Student: The target is a rhodanese-like domain-containing protein from Brachyspira pilosicoli, and the sequence used, which may be only one domain of it, is: MTLDNGVIVLTPSEFEKKMQELDEFTIIDVRTELEHNYEGMIENSLLIDFLRPRVFKREIEKLDKNNIYLIYCSVGKLGIDAASYMKSVGFENLYVLEGGLKAWNKYLGDDTKVSKFSREEIIEKRKNL
The starting binder, a minibinder, is: MSDIDLMVEMLAELFGLDEEEARRVRRRLERLIRRMPRRAVRMMARLARRVHRKRRRGEIMIDIDEEEYEYLKILYEDVVAPE

Predicted starting complex, target first:
């Protein structure tokens, strides 16, 4: 589905197919580090936290706006918001995962492409912050 | 809406919670609030009100300062995350 601003929303099956079709793309996880660590991530995702707007804006300015970006959050709403902002500042090739990581995990039937840290590993990572 | 109602609504919006998850979060939040500094509770309630207003207006960015973000991480870890 294409939103009015040109952002493309993909079902999990379409998102997986897009990843298989493309030679080059970047997956952006716009959730918090805690969500990433406790709930898992799509392999090779770049984490850019949308709840930190100044950091988010600064990090996306480092990106090549002509590249292809596949964007997700937990359930899809913040992912659309993040992609809409990126579109407004000149990004051209934006795809958002419909239903977020929750829909992705349901589509896959398990966590085969999602990694998680144990509670002990998360606690240890917090000591270095 | 009560401050707890707004805070649960905020957590559900920001972390993608369904109805069952929101009920669990509410129970845990009620317990956690008793142990939180009053200033921190007021800060989170104010943030929840801002999230509520911004969503009603259709605004896409939510201003969250560094102190608010640190408490939001505590709420996620103690209230939202799986045990």
Structures and outcomes alike are computed here: every verdict below rests on predicted interface scores, and no affinity has been measured.

Student: Take the first candidate, F15->H/I64->L. F15 is in the binder's helix 1 and I64 in a loop. Is there any binding benefit from the pair?

Tutor: None predicted. It's a large liability, so the parent stays as it was. In the parent, F15 packs against target E35 and I64 against target L51. H15 still touches E35 and adds a hydrogen bond to it, while L64 still reaches L51. The contacts therefore don't explain the size of the drop. Swapping a greasy ring for a more polar one may be part of it, but the two mutations aren't separated.

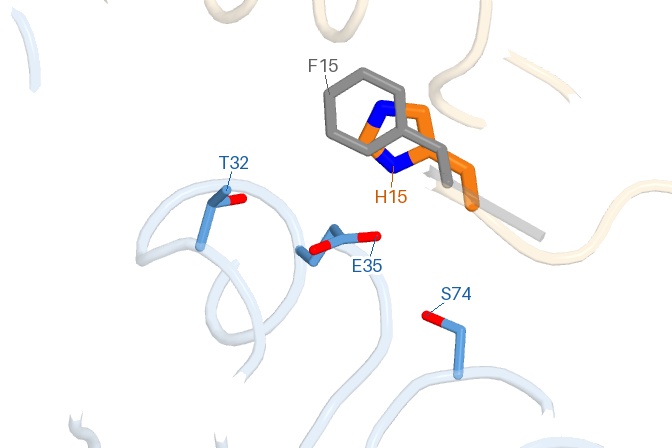
F15->H on the binder near target residues T32, E35 and S74, with the old side chain gray, the new one orange and the target blue. Each close-up shows one of several predicted models, with close polar atoms joined by dashes; only those that persist from model to model count as bonds in the text.

Student: Would Y76->H/P82->V hurt how this binder sticks to the target? Y76 is in helix 4, and P82 is in the loop near the C-terminus.

Tutor: Yes, it's predicted to hurt badly, and the parent is kept. Y76 lies against L34, E35 and Y38 on a target helix and hydrogen-bonds to E39, whereas P82 makes only marginal contact with Y38 and R119. With both changed, the model can't place the binder reliably, so there are no new contacts to read. Y76 had more to lose, which makes it the likelier culprit, but that's an inference.

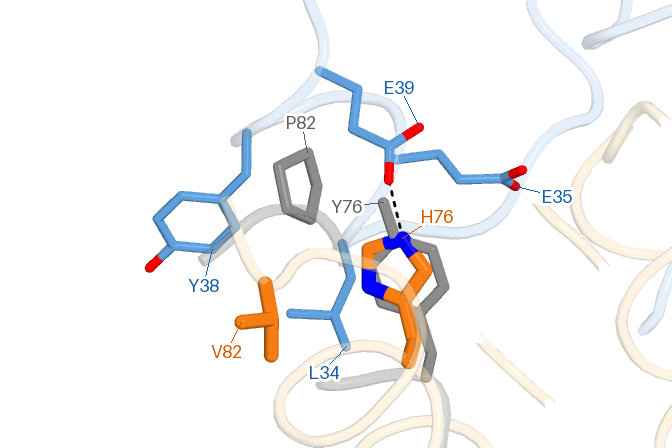
Y76->H/P82->V on the binder, with target residues L34, E35, Y38 and E39.

Student: Does Y76->L on its own compromise recognition of the target?

Tutor: Yes, predicted recognition is plainly compromised, so the parent carries on with Y76. L76 still packs on L34 and E35 but loses Y38 and the hydrogen bond to E39. Nearby, K73 lets go of L34 and E77 of Y38, while Y69 gains L51. Leucine is greasy enough for part of this surface, but it has neither an aromatic ring nor a polar group to offer E39, which probably accounts for the loss.

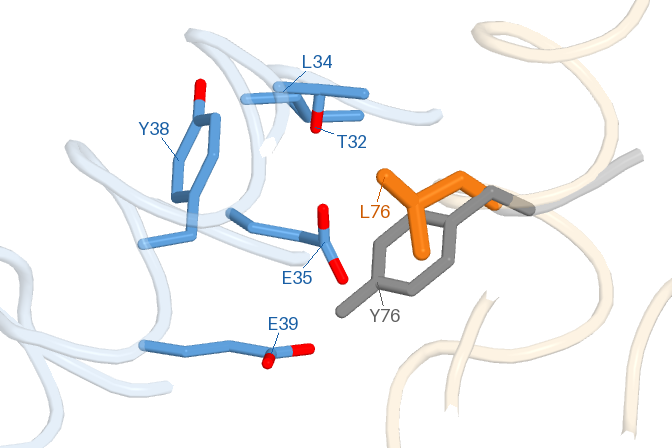
Y76->L on the binder beside target residues T32, L34, E35, Y38 and E39.

Student: Relative to the parent, would R55->K/I64->E be expected to raise or lower binding? R55 is in helix 3, and I64 is the loop residue from before.

Tutor: Lower it, most likely, and by a lot; neither mutation is kept. R55 forms a salt bridge with target D81, though it also sits close to K77, which carries the same charge. I64 packs on L51. The candidate's pose isn't trustworthy, so its contacts can't be compared. K55 keeps the positive charge, so the more suspicious change is E64, which puts a negative charge where a greasy side chain met leucine. The pairing leaves that unproven.

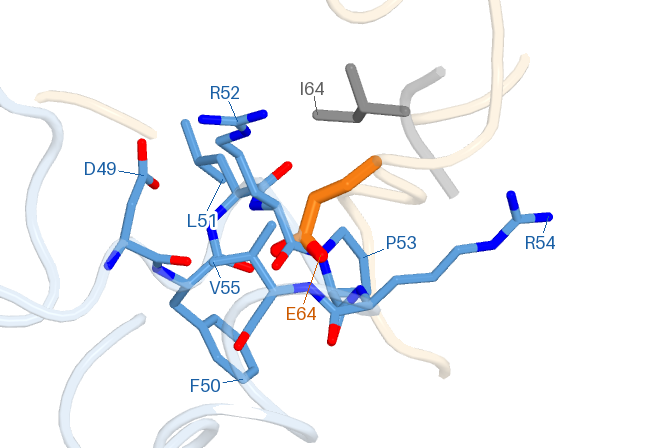
I64->E laid onto the earlier design's pose, with target residues D49, F50, L51, R52, P53, R54 and V55.

Student: Any binding benefit from F15->W/I60->F? That enlarges a helix 1 residue and a loop residue.

Tutor: None predicted. It's a plain step down, and the parent is unchanged. On paper the contacts look richer: W15 keeps E35 and adds a hydrogen bond to it, and F60 touches S84 and Y85 as well as D81, the only one I60 reached. Y69 also picks up L51. What disappears is a hydrogen bond from the backbone of G16 to target K102. The extra bulk may have disturbed that stretch, but the contact list doesn't settle it.

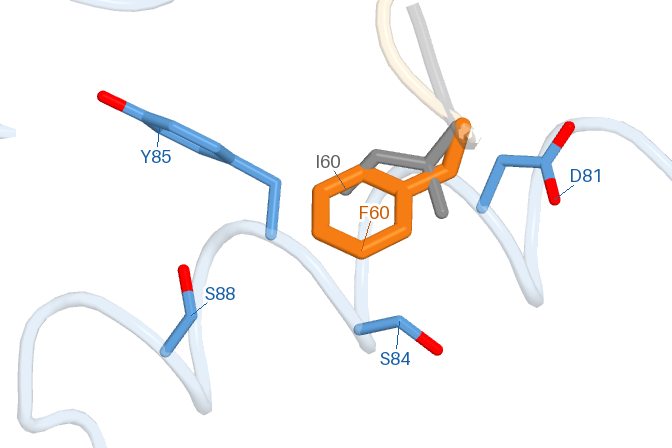
I60->F on the binder, with target residues D81, S84, Y85 and S88.

Student: Would L14->K/F15->L hurt how this binder sticks to the target? These are neighbors in helix 1.

Tutor: Yes, a large predicted loss, and the parent keeps both original residues. L14 rests on target L51 and F15 on E35. The candidate has no dependable placement, so what replaces those contacts is unknown. A charged lysine is a poor partner for leucine, and F15 gives up its aromatic ring. Either could contribute, and the pair can't say which matters more.

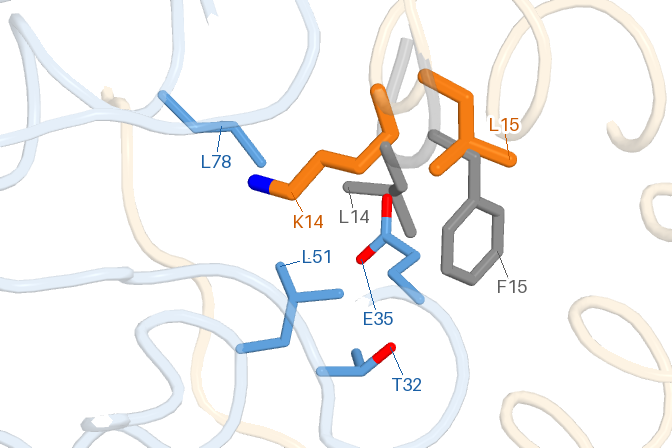
L14->K/F15->L laid onto the earlier design's pose, with target residues T32, E35, L51 and L78.

Student: Does E13->Q/Y76->F compromise recognition of the target? E13 is in helix 1, and F76 differs from tyrosine only by lacking the hydroxyl.

Tutor: Yes, recognition is predicted to be plainly weaker, and the parent stands. F76 keeps L34, E35 and Y38 but loses the hydrogen bond to E39. Q13 no longer holds steady contact with target K77, which E13 packed against. Losing a polar partner at one site and a negative charge beside a lysine at the other both fit the result, but they happened together.

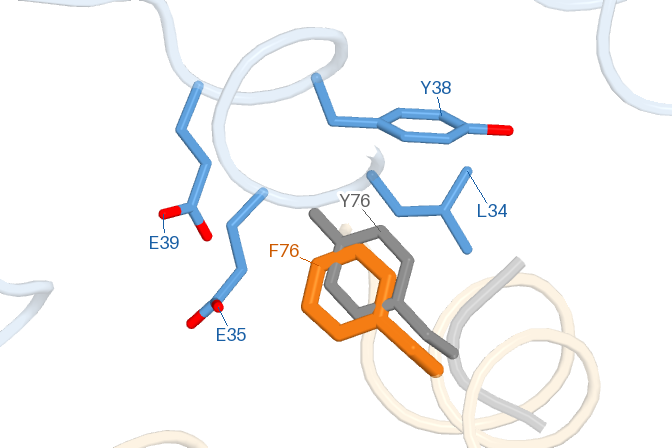
Y76->F on the binder, with target residues L34, E35, Y38 and E39.

Student: Relative to the parent, would R55->N/Y76->V be expected to raise or lower binding?

Tutor: Lower it, most likely, and sharply, so R55 and Y76 both stay. The parent's R55 pairs with D81, and its Y76 covers L34, E35 and Y38 while bonding to E39. The model finds no settled arrangement for the candidate. Asparagine has no charge to offer D81, and valine is small, with neither ring nor hydroxyl. Both changes look unfavorable, and neither is isolated.

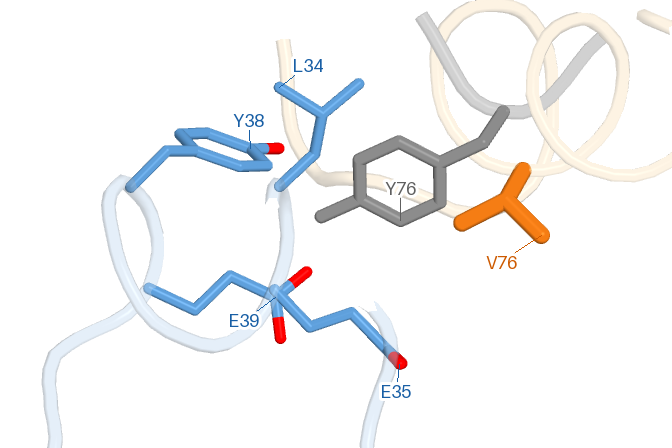
Y76->V on the binder, with target residues L34, E35, Y38 and E39.

Student: Any binding benefit from E21->A in helix 2?

Tutor: No predicted benefit, and no real harm; the parent keeps E21. The glutamate's salt bridge with target K102 vanishes, and A21 makes no steady contact of its own. E77 also loses Y38, while Y69 gains L51. The salt bridge seems to add little here, perhaps because a charge pair at a watery surface often gains little over contact with water.

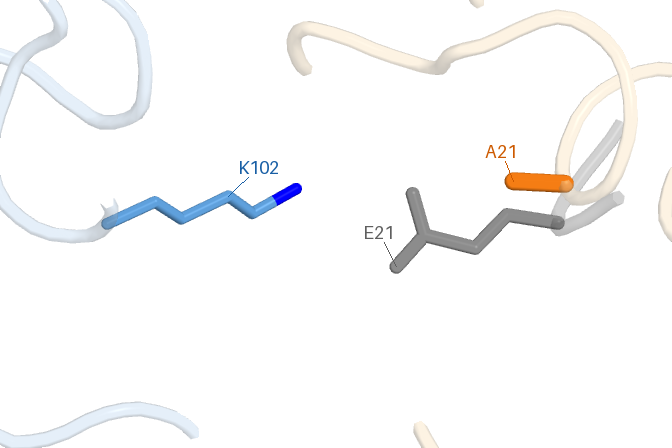
E21->A on the binder, facing target residue K102.

Student: Would E13->N/F15->D hurt how this binder sticks to the target?

Tutor: Yes, badly, according to the prediction, and the parent is retained. E13 packs on K77 and F15 on E35, but the candidate has no reliable pose to compare. D15 would put a negative charge near E35, which is also negative, so repulsion is a reasonable suspicion. N13 gives up a charge beside K77 too, so the blame can't be assigned cleanly.

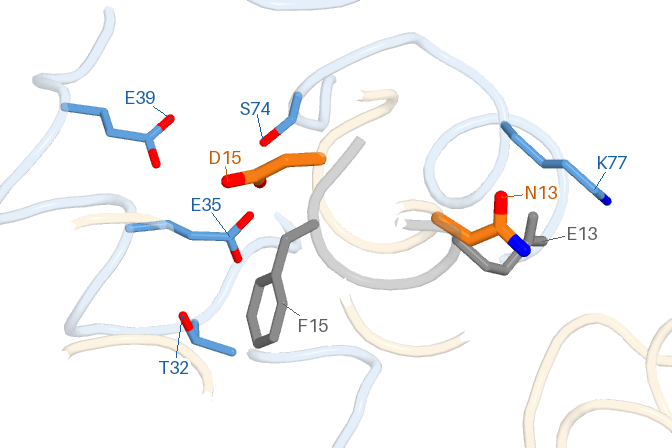
E13->N/F15->D laid onto the earlier design's pose, with target residues T32, E35, E39, S74 and K77.

Student: Does A81->I, in the loop near the C-terminus, compromise recognition of the target?

Tutor: No, predicted recognition plainly improves, and this candidate becomes the new parent. A81 touched only target Y38, whereas I81 packs on both Y38 and R119. Y69 also gains L51, though E77 loses Y38. As this is a single mutation, the gain belongs to it. The likely reason is size: isoleucine covers more of the surface than alanine can.

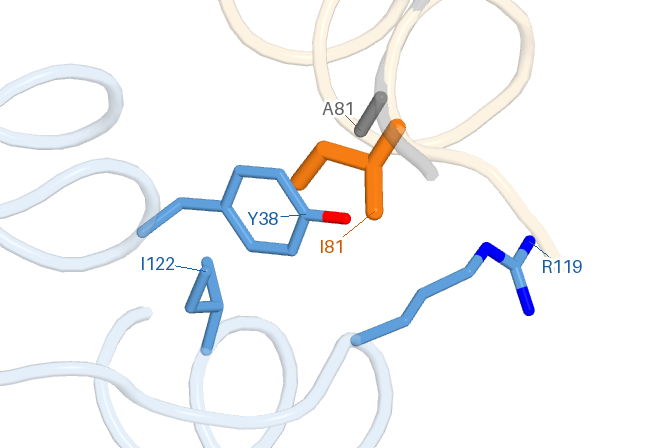
A81->I on the binder, with target residues Y38, R119 and I122.

Student: With I81 in place, would E77->L in helix 4 be expected to raise or lower binding relative to the parent?

Tutor: Neither; the model expects it to leave binding about where it was, and the parent keeps E77. There, E77 packs on L34, I122 and R126, forms a salt bridge with R126, and makes a backbone hydrogen bond to R119. L77 keeps only the packing on L34 and R126, while M61 gains P53. The glutamate's charge apparently isn't essential, and leucine's greasy contact may make up for it.

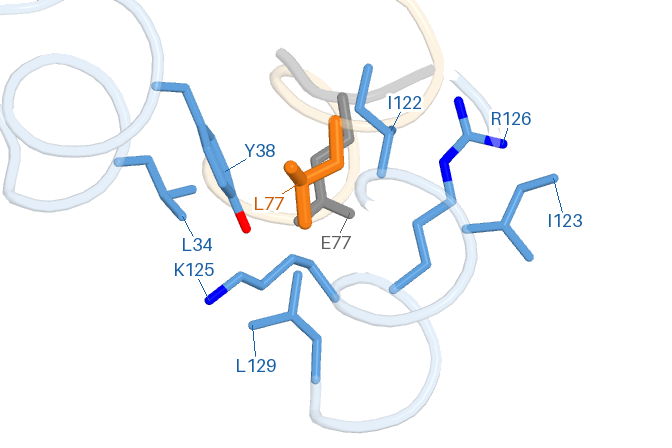
E77->L on the binder, with target residues L34, Y38, I122, I123, K125, R126 and L129.

Student: Any binding benefit from L14->F/E77->A?

Tutor: Yes, a plain predicted benefit, and both mutations carry forward in the new parent. F14 still packs on L51, with an aromatic ring in place of leucine. A77 gives up the salt bridge but touches I123 and R126. Around them, I60 gains Y85 and I74 gains L129, while P82 loses Y38 and E13 now sits near D81, a like charge. A smaller residue at 77 may let the helix settle better, but the credit can't be divided.

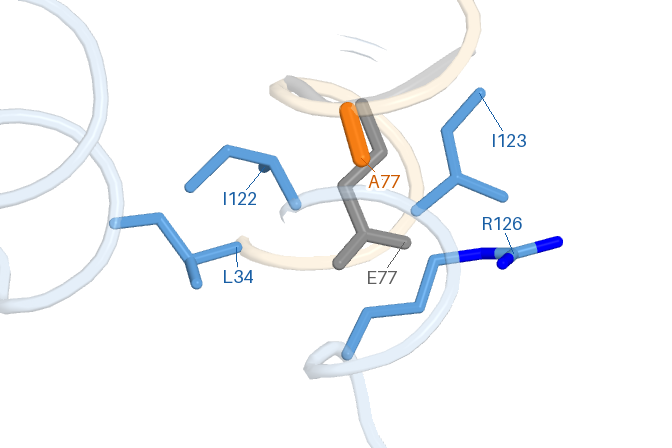
E77->A on the binder, with target residues L34, I122, I123 and R126.

Student: Would I60->V/K73->L hurt how this binder sticks to the target? One is in the loop, the other in helix 4.

Tutor: No, it should help, actually: the prediction is plainly better, and both mutations join the parent. V60 keeps D81 and Y85 but drops S84. K73 touched only L34, while L73 packs on T32, L34 and L129. F14 also reaches L78, F15 reaches L51, and E66 forms a salt bridge with R52, though I74 loses L129. Greasy leucine suits L34 and L129 better than lysine does, a likely contributor, but the two mutations were never tested apart.

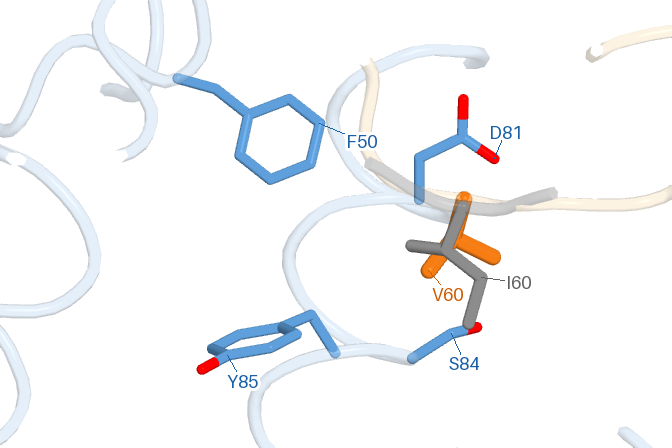
I60->V on the binder, with target residues F50, D81, S84 and Y85.

Student: Does V60->S compromise recognition of the target?

Tutor: No, predicted recognition is essentially unaffected, and V60 remains in the parent. S60 holds on to D81 but loses Y85, and D78 loses its salt bridge with R126. Serine is smaller and more polar, so less contact with the tyrosine makes sense. The contacts don't show why that costs so little.

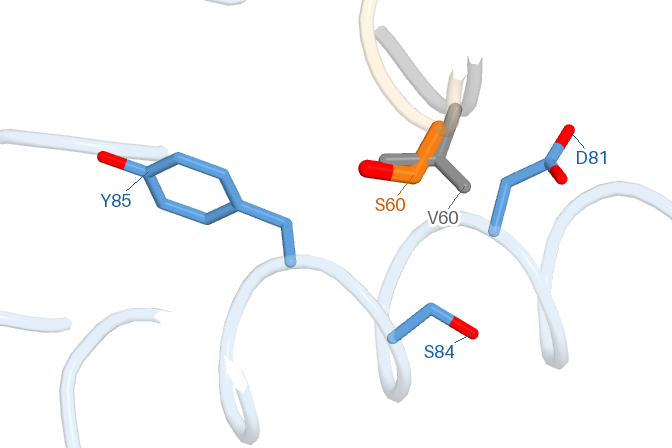
V60->S on the binder, with target residues D81, S84 and Y85.

Student: Relative to the parent, would E13->W/F14->V be expected to raise or lower binding?

Tutor: Lower it, most likely, by a plain margin, so E13 and F14 stay. W13 swaps K77 for L78, which also removes the like-charge closeness to D81. V14 keeps L51 but loses L78, and F15 loses L51. Valine is smaller than phenylalanine and probably fills this greasy patch less well, though W13 may share the blame.

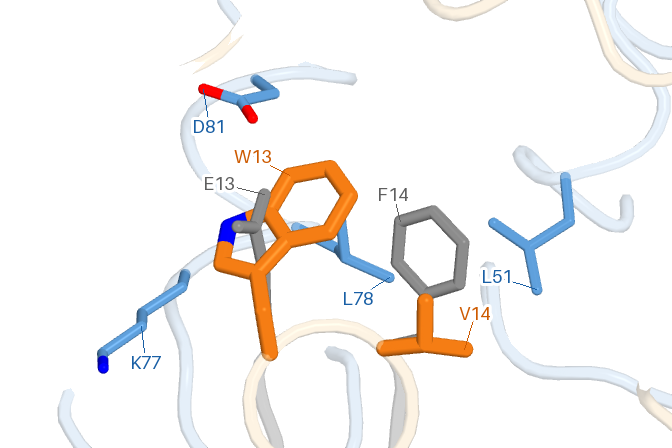
E13->W/F14->V on the binder, with target residues L51, K77, L78 and D81.

Student: Any binding benefit from E66->D in helix 4? It keeps the charge on a shorter side chain.

Tutor: No predicted benefit, no harm, and the parent keeps E66. The salt bridge moves from target R52 to R54. With two arginines within reach, either acid apparently finds a partner.

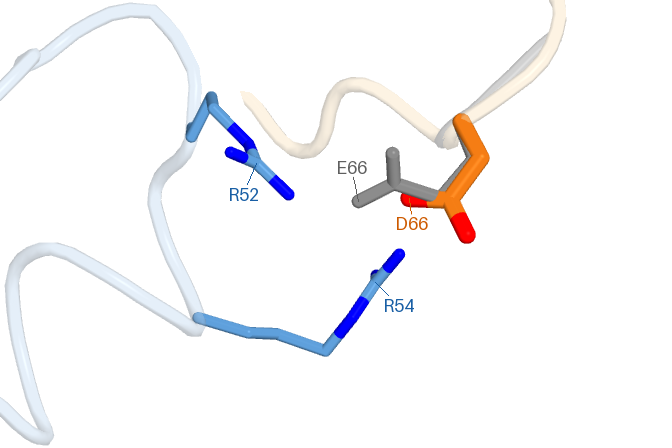
E66->D on the binder, with target residues R52 and R54.

Student: So which design comes out on top?

Tutor: The parent that gained V60 and L73. It carries L14->F, I60->V, K73->L, E77->A and A81->I, and it is predicted to be far better than the start. Its sequence is: MSDIDLMVEMLAEFFGLDEEEARRVRRRLERLIRRMPRRAVRMMARLARRVHRKRRRGEVMIDIDEEEYEYLLILYADVVIPE

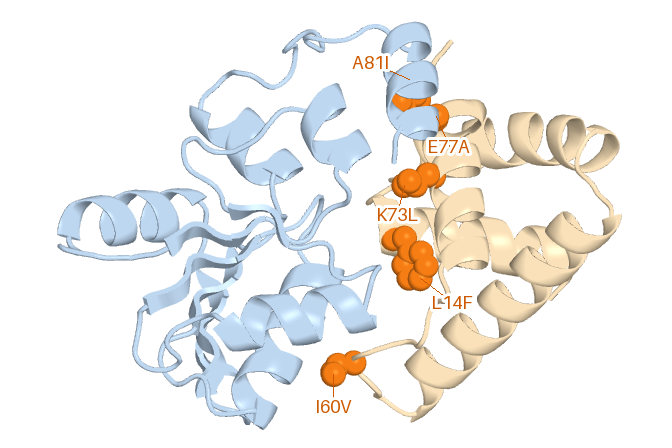
The whole final complex, with the target pale blue, the binder pale orange and the side chains that differ from the start shown as orange spheres.

Student: What does this target want from a binder, then?

Tutor: The predictions favor a greasy and aromatic core with polar contacts around it. Keep tyrosine at 76, facing L34, E35 and E39: histidine, leucine, phenylalanine and valine all came out worse, though only leucine was tested alone. Keep phenylalanine at 15, where every replacement lost, always in company. At 14, a large greasy residue facing L51 and L78 looks best, and lysine and valine both appeared in losing pairs. Position 81 gives the clearest lesson: a bulky greasy side chain over Y38 and R119 beats alanine.

At 73, leucine suits L34 and L129, though its gain came alongside V60. Position 60 tolerates valine or serine, while phenylalanine lost as part of a pair. Position 77 doesn't need its charge, and small alanine works in the best design. Leave I64, E13 and R55 alone, since each change there sat in a losing pair. The salt bridge from E21 looks dispensable, and at 66 either acid will do. Above all, avoid putting charge into the greasy patch around L51, or a negative charge beside E35; those warnings rest on paired mutations, so hold them a little loosely.